# Substitutions in a minibinder against a ubiquitin-like domain-containing protein

The target was a ubiquitin-like domain-containing protein from Glomeromycetes.

Target sequence: MANITLKCLIIPSGQFNGLSQNNLTLIITLPRNGAVTTLQTAIQNQLGPPYNNIPLDIRQVYYPGSVDEKRMQPQALISAYFEGDPPTDLYHVVASPIPPPSY

Starting binder sequence: MSEEEIEEAVEEAFEELKDLLELIRQKTGDEEFYEEVKEVARRILRSEGSPRRLVRQLKIIALIYIASAVYEKGYADEEIEEAIAEYKARQ

Folding the sequences together gives this model.
């Protein structure tokens, strides 16, 4: 069971307006066969209080040979979005706080 | 990246986004939003130790921020959302 290391950008909007500069980039290592919800939990745990219970919209931003973004589905496996190890010098995912309850 | 390199990258990316940001200003009256988005872009570029390749991602990241901030501030409307989608497709 192999791991993947993802460089994550945290969008400092809404409930994340107060994020410190140190929390904008997170490095997360987790099993490739983990679900996207496992990635959400890992990000929340690394952010810590008061940000650790804020639901996230997680989007893939690394694609071989292109520039794009697409929401990652919570129940999908991380391996559905990444083949192999993505480059360490780019962001792989972007996490945004999910907007208040009109959603 | 030096502060000079950061400013150059931000200005270049935001030249391409200027019409979207003007639409948002016109629709919302928020005269400070454009500079707010630029400052977030500067923070992102400062947070990474070797950020030069990150400049390629700066526009799509800014668009993700704009979409999130528009919803949070209550600025969402159909025309703004369509414009954001159009700009993402240009990438």
């Amino acid at each position: 069971m192999a791991n993947i290391t993802l460089k994550c950008l945290i969008i400092p909007s809404g409930q994340f307006n107060g994020l410190s500069q140190n929390n904008l980039t997170l490095i997360i290592t987790l099993p490739r066969n983990g679900a996207v919800t496992t990635l959400q939990t890992a990000i929340q745990n690394q952010l810590g209080p008061p940000y650790n219970n804020i639901p996230l919209d997680i989007r893939q931003v690394y694609y071989p040979g292109s520039v794009d973004e697409k929401r990652m589905q919570p129940q999908a496996l991380i391996s559905a979005y990444f083949e192999g190890d993505p480059p360490t010098d780019l962001y792989h995912v972007v996490a945004s706080p999910i907007p208040p309850p009109s959603y | 990246m030096s502060e000079e390199e950061i400013e150059e990258a931000v200005e270049e990316a935001f030249e391409e986004l200027k019409d979207l940001l003007e639409l948002i200003r016109q629709k919302t009256g928020d005269e400070e939003f454009y500079e707010e988005v630029k400052e977030v872009a500067r923070r992102i570029l400062r947070s990474e130790g070797s950020p030069r390749r990150l400049v390629r991602q700066l526009k799509i990241i800014a668009l993700i921020y704009i979409a999130s901030a528009v919803y949070e501030k209550g600025y969402a409307d159909e025309e703004i959302e369509e414009a954001i989608a159009e700009y993402k497709a240009r990438q």

All structures and effects on binding described here were predicted by computation, not measured.

1. The first trial made I64S in the starting binder, the initial reference. I64, in helix 3, packed against target I11, E69 and V94. After I64S, the binder was predicted to bind far more loosely. Serine kept I11 and hydrogen-bonded to E69 but no longer reached V94. A small polar group probably left this largely hydrophobic patch underfilled.

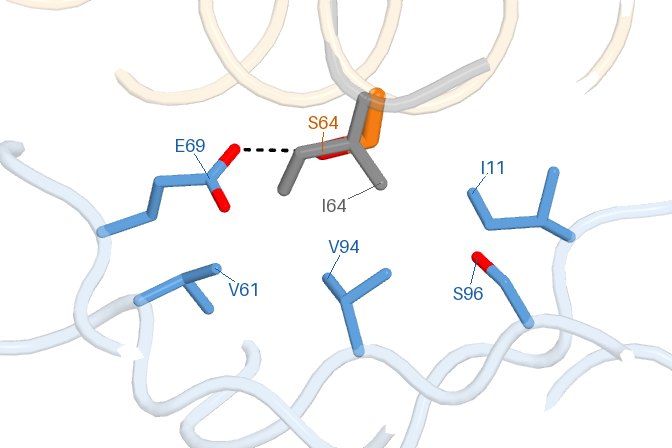
I64S near target I11, E69 and V94, with the old side chain gray, the new one orange and target residues blue. Here and below, any dashes link polar atoms that lie close in one sampled model; the description keeps to bonds found in a majority of the models.

2. L54I changed a helix 3 leucine that lay against target L90 and Y91. The computed binding verdict was favorable, and this design became the reference. Isoleucine retained only Y91. Its branched shape may have fitted better, although the contacts alone did not explain the gain.

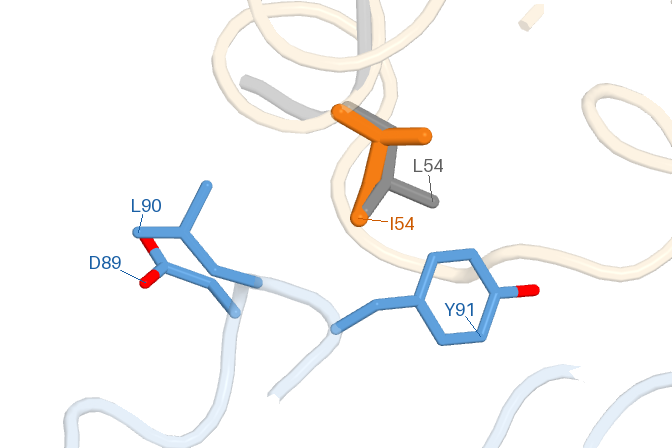
L54I beside target D89, L90 and Y91.

3. R43K and K88E were made together. Binder R43, in helix 2, hydrogen-bonded to target Q21 and the L19 backbone and touched L24; binder K88, in helix 4, paired with target E69 near the like-charged R59. Bearing both substitutions, the binder was predicted to bind much less strongly. K43 packed against Q21 and L24 without those hydrogen bonds, while E88 formed a salt bridge with R59 in place of E69. Either change could have been responsible.

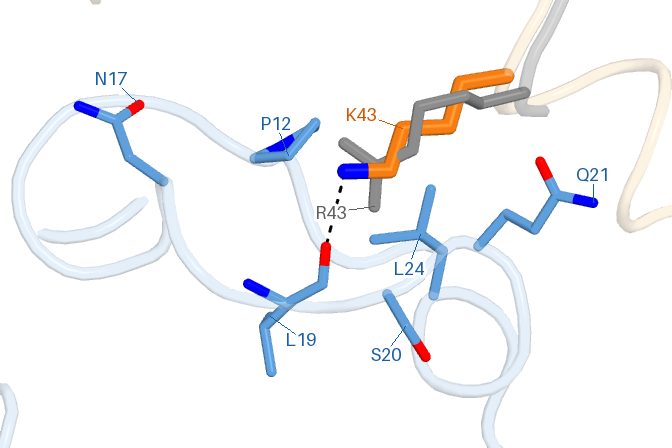
R43K among target L19, Q21 and L24.

4. Y71K replaced a helix 3 tyrosine resting on target P99. After this substitution, the binder was expected to bind about as before, and the reference was kept. Lysine made no lasting contact with the target, suggesting that the ring had contributed little.

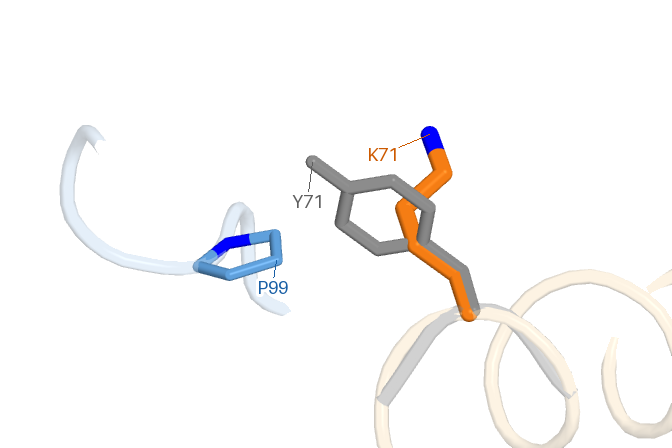
Y71K near target P99.

5. I54N altered the binder isoleucine that packed against target Y91. Here the predicted verdict was unfavorable. Asparagine touched target L90 instead, and the neighboring salt bridge from binder R53 to target D89 disappeared. Since both leucine and isoleucine fared better, the site appeared to prefer a hydrophobic side chain against Y91.

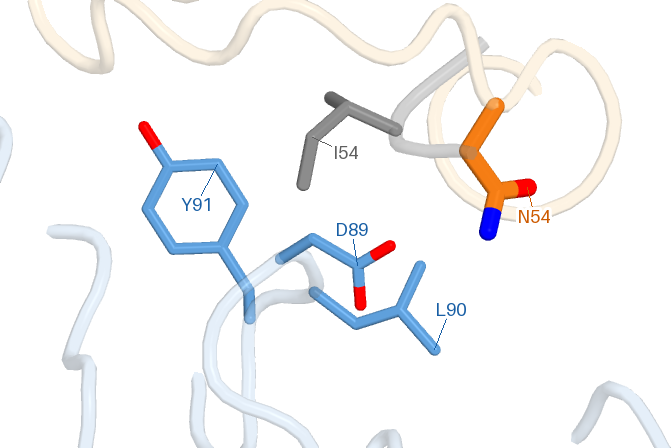
I54N beside target D89, L90 and Y91.

6. R43M was combined with A67E. Binder R43 contacted target L19, Q21 and L24, whereas A67, in helix 3, had no regular partner. With this pair, the binder was predicted to bind more strongly, and it became the reference. M43 packed against Q21 and L24, and E67 formed a salt bridge with target R59 despite the nearby negative E69. Binder P51 also settled against target K7, L90 and Y91. Nonpolar packing, the new charge pair or both may have helped.

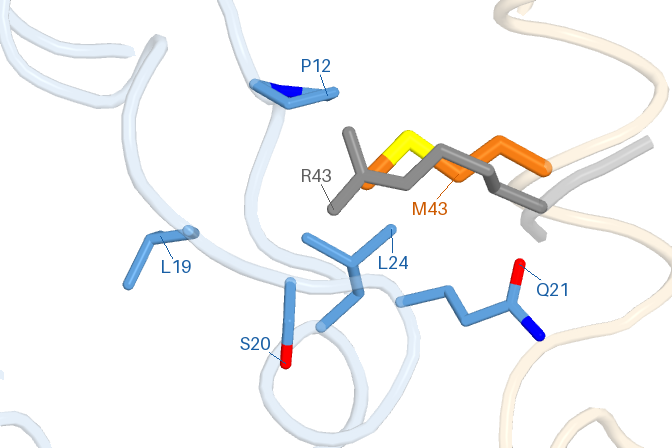
R43M among target L19, Q21 and L24.

7. S50K and P51T changed the loop between binder helices 2 and 3. S50 only grazed target T25 and Y91, while P51 packed against target K7, D89, L90 and Y91. After these substitutions, modelled binding was far looser. K50 found no steady partner, and T51 retained only D89, hydrogen-bonding to its backbone. Binder R52 and R53 each lost an interaction with D89. Removing the rigid proline may have unsettled the loop, but its effect was not isolated.

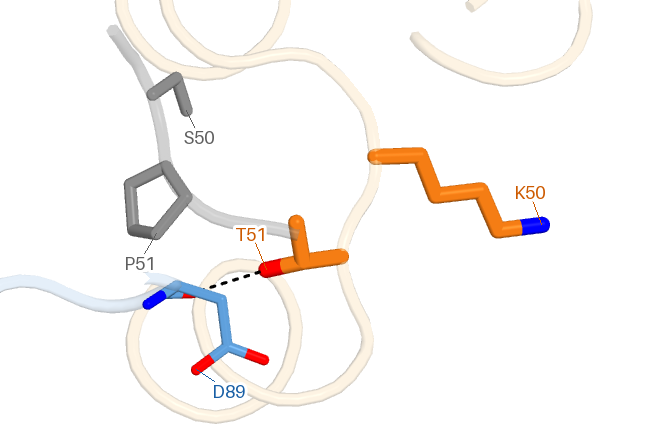
P51T and S50K near target D89, with the old binder laid onto the new pose.

8. E48L accompanied Y65P. Binder E48, in the same loop, touched target N22, and Y65, in helix 3, covered target I11, P12 and S13. The computed verdict on the pair was strongly unfavorable. L48 moved to target Y91, and P65 kept only I11. Proline lacks both the broad ring and the backbone NH that sustains a helix, making it the likelier cause, though E48L may have contributed.

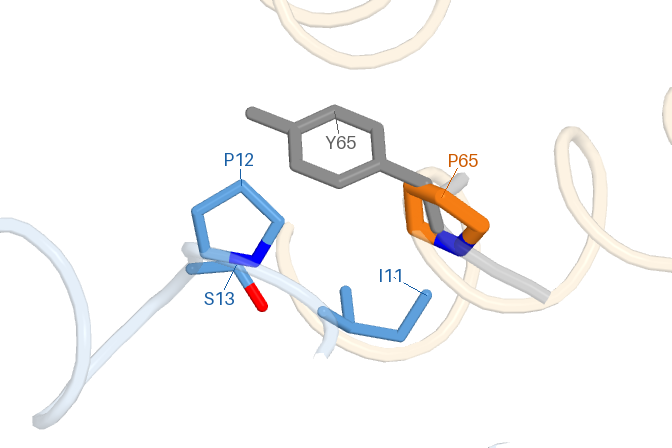
Y65P beside target I11, P12 and S13.

9. R53Y replaced a binder loop arginine that packed against target D89 and L90 and held D89 through a salt bridge and a backbone hydrogen bond. Bearing R53Y, the binder was predicted to bind less strongly. Tyrosine preserved the packing but neither polar interaction, and binder P51 lost much of its contact. Positive charge opposite D89 probably helped seat the loop.

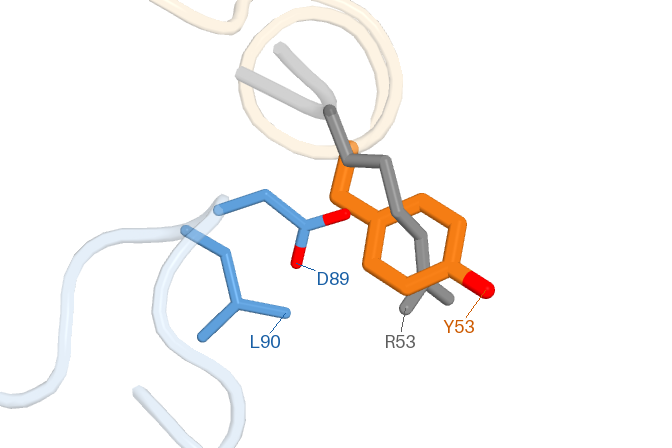
R53Y beside target D89 and L90.

10. I44V was paired with E48P. Binder I44, in helix 2, touched target L9, and E48 touched target N22. After both substitutions, predicted binding was essentially unchanged, and the reference stayed. Valine and proline kept the respective contacts, while binder S47 gained hydrogen bonds to target Q21 and T25. A slightly smaller hydrophobic residue apparently sufficed against L9.

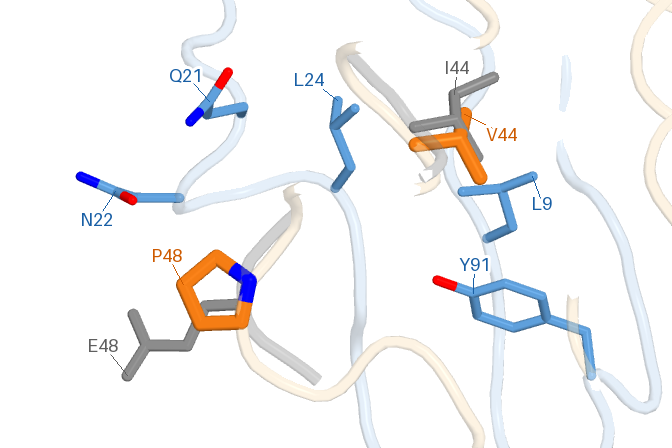
E48P and I44V near target L9, Q21 and N22.

11. E48K and Q57E came next. Binder E48 lay against target N22; Q57, in helix 3, packed on target L90 and Y91 and hydrogen-bonded to the Y91 backbone. The predicted verdict was neutral, so neither was retained. E57 reproduced the glutamine's contacts, and K48 kept N22 while bonding through its backbone to target Q21 and T25. Both sites seemed to tolerate a change of charge, unless opposing effects cancelled.

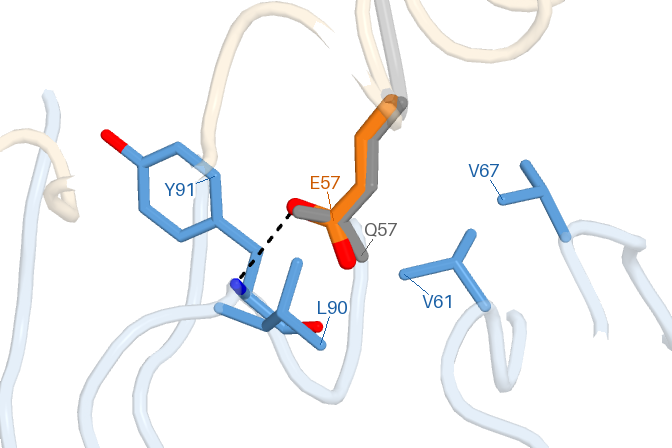
Q57E near target L90 and Y91.

12. I61R changed a helix 3 isoleucine packed against target L9 and Y91. Bearing I61R, the binder was predicted to bind far less strongly. Arginine touched the same residues, but binder P51 lost target K7 and L90. Placing a long, charged side chain on this hydrophobic surface was probably costly, even with the local contacts preserved.

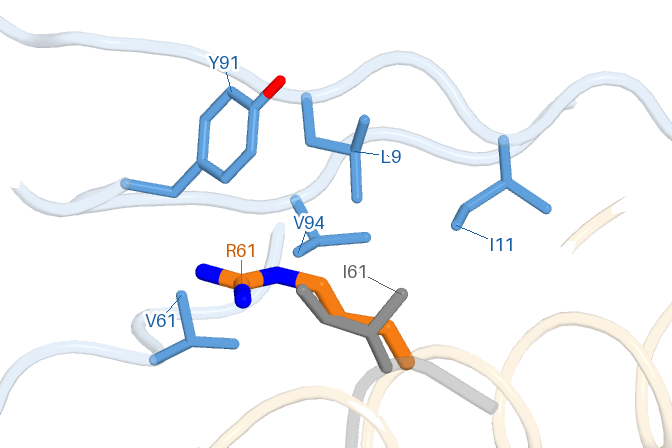
I61R among target L9, I11, Y91 and V94.

13. R56P replaced a helix 3 arginine that only brushed target V67. After R56P, the binder was expected to bind more loosely. Proline made similarly slight contact, yet binder P51 came away from target K7, D89 and L90. The likely cause was a distortion of the helix that spread to the preceding loop.

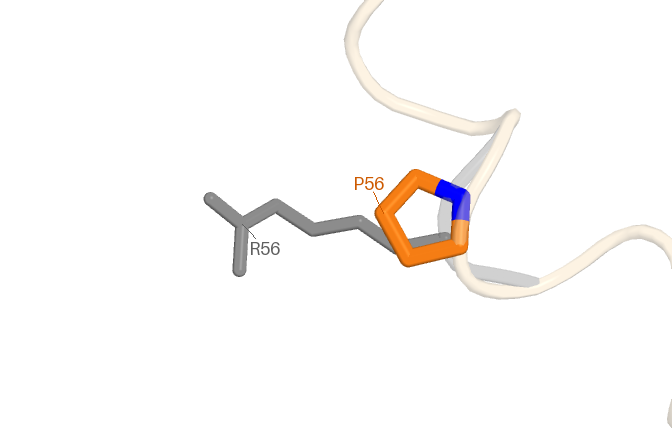
R56P, with no target residue close enough to be drawn.

14. L17I was combined with M43R. Binder L17, in helix 1, had no consistent target contact, and M43 packed against target Q21 and L24. The modelled verdict was unfavorable. I17 stayed off the interface; R43 regained its hydrogen bonds to target L19 and Q21, but binder P51 lost target L90 and Y91. Because E67 was still present, this suggested that methionine itself was useful, although an internal effect of L17I could not be excluded.

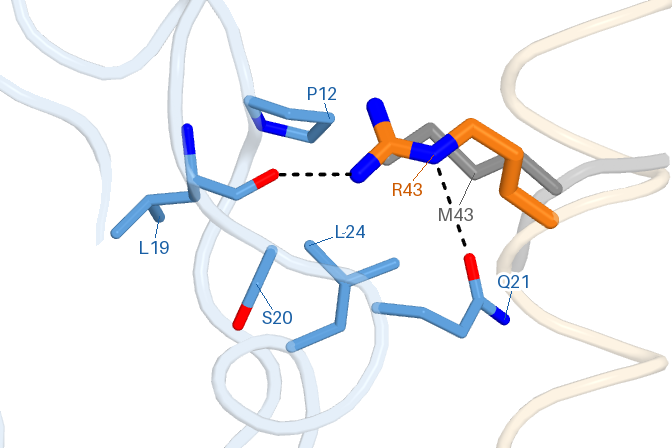
M43R among target L19, Q21 and L24.

15. E72Y changed a helix 3 glutamate touching target G14 and P99. Bearing E72Y, the binder was predicted to bind with about the same strength, and the reference stood. Tyrosine additionally packed against target Q15 and P97 and hydrogen-bonded to both. Contacts at this edge may have been worth little, or were offset by losses elsewhere, including the salt bridge from binder R52 to target D89.

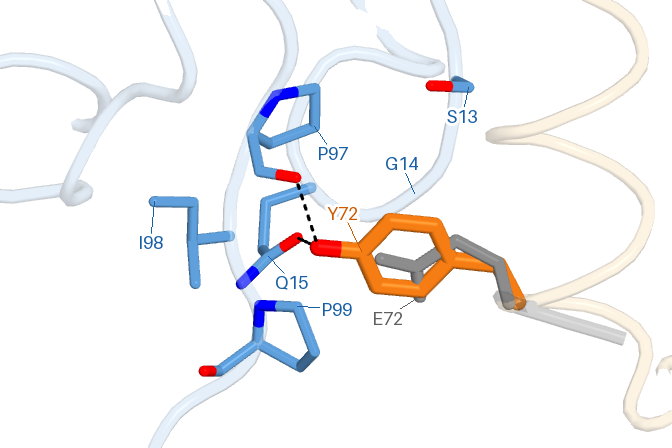
E72Y near target G14, Q15, P97 and P99.

16. I44A and E48A shortened the binder side chains touching target L9 and N22, respectively. After these substitutions, computed binding was looser. A44 still touched L9, A48 shifted to target Y91, and binder P51 lost target K7 and D89. Since position 48 had tolerated proline and lysine, reduced hydrophobic bulk at 44 was a plausible, unconfirmed cause.

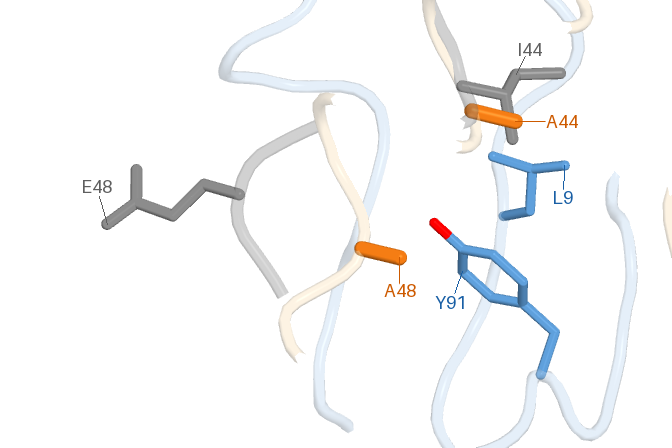
E48A and I44A near target L9 and Y91, with the old binder laid onto the new pose.

The best design was that of trial 6, carrying L54I, R43M and A67E. It had a confidently modelled interface and was predicted to bind far better than the starting binder.

Final binder sequence: MSEEEIEEAVEEAFEELKDLLELIRQKTGDEEFYEEVKEVARMILRSEGSPRRIVRQLKIIALIYIESAVYEKGYADEEIEEAIAEYKARQ

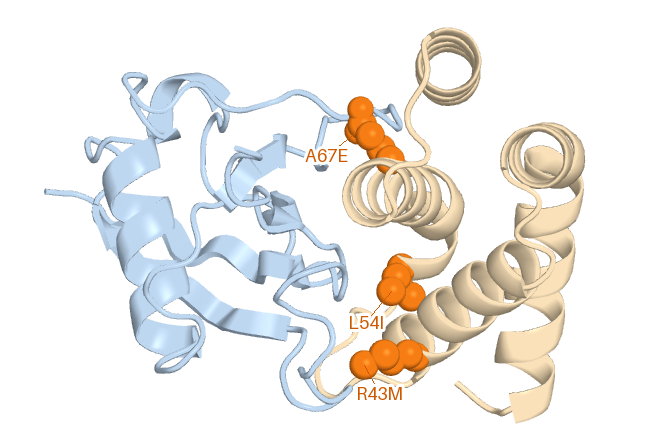
The final complex, with the target pale blue, the binder pale orange and side chains that differ from the start as orange spheres.

Against this target, the predictions favored a hydrophobic center: binder I61 against target L9 and Y91, I64 against target I11 and V94, and isoleucine rather than leucine or asparagine at binder position 54. Positive charge at binder 53, facing target D89, was also preferred. Evidence from paired substitutions pointed to binder M43 against target Q21 and L24, isoleucine or valine at 44 against target L9, P51 to seat the loop, Y65 over target I11 to S13, and possibly E67 opposite target R59. Binder positions 48, 57, 71 and 72 allowed some variation without predicted benefit. The predictions argued against polar or charged replacements at 54, 61 and 64, proline within helix 3, and changes that pulled the binder loop away from target D89, L90 and Y91.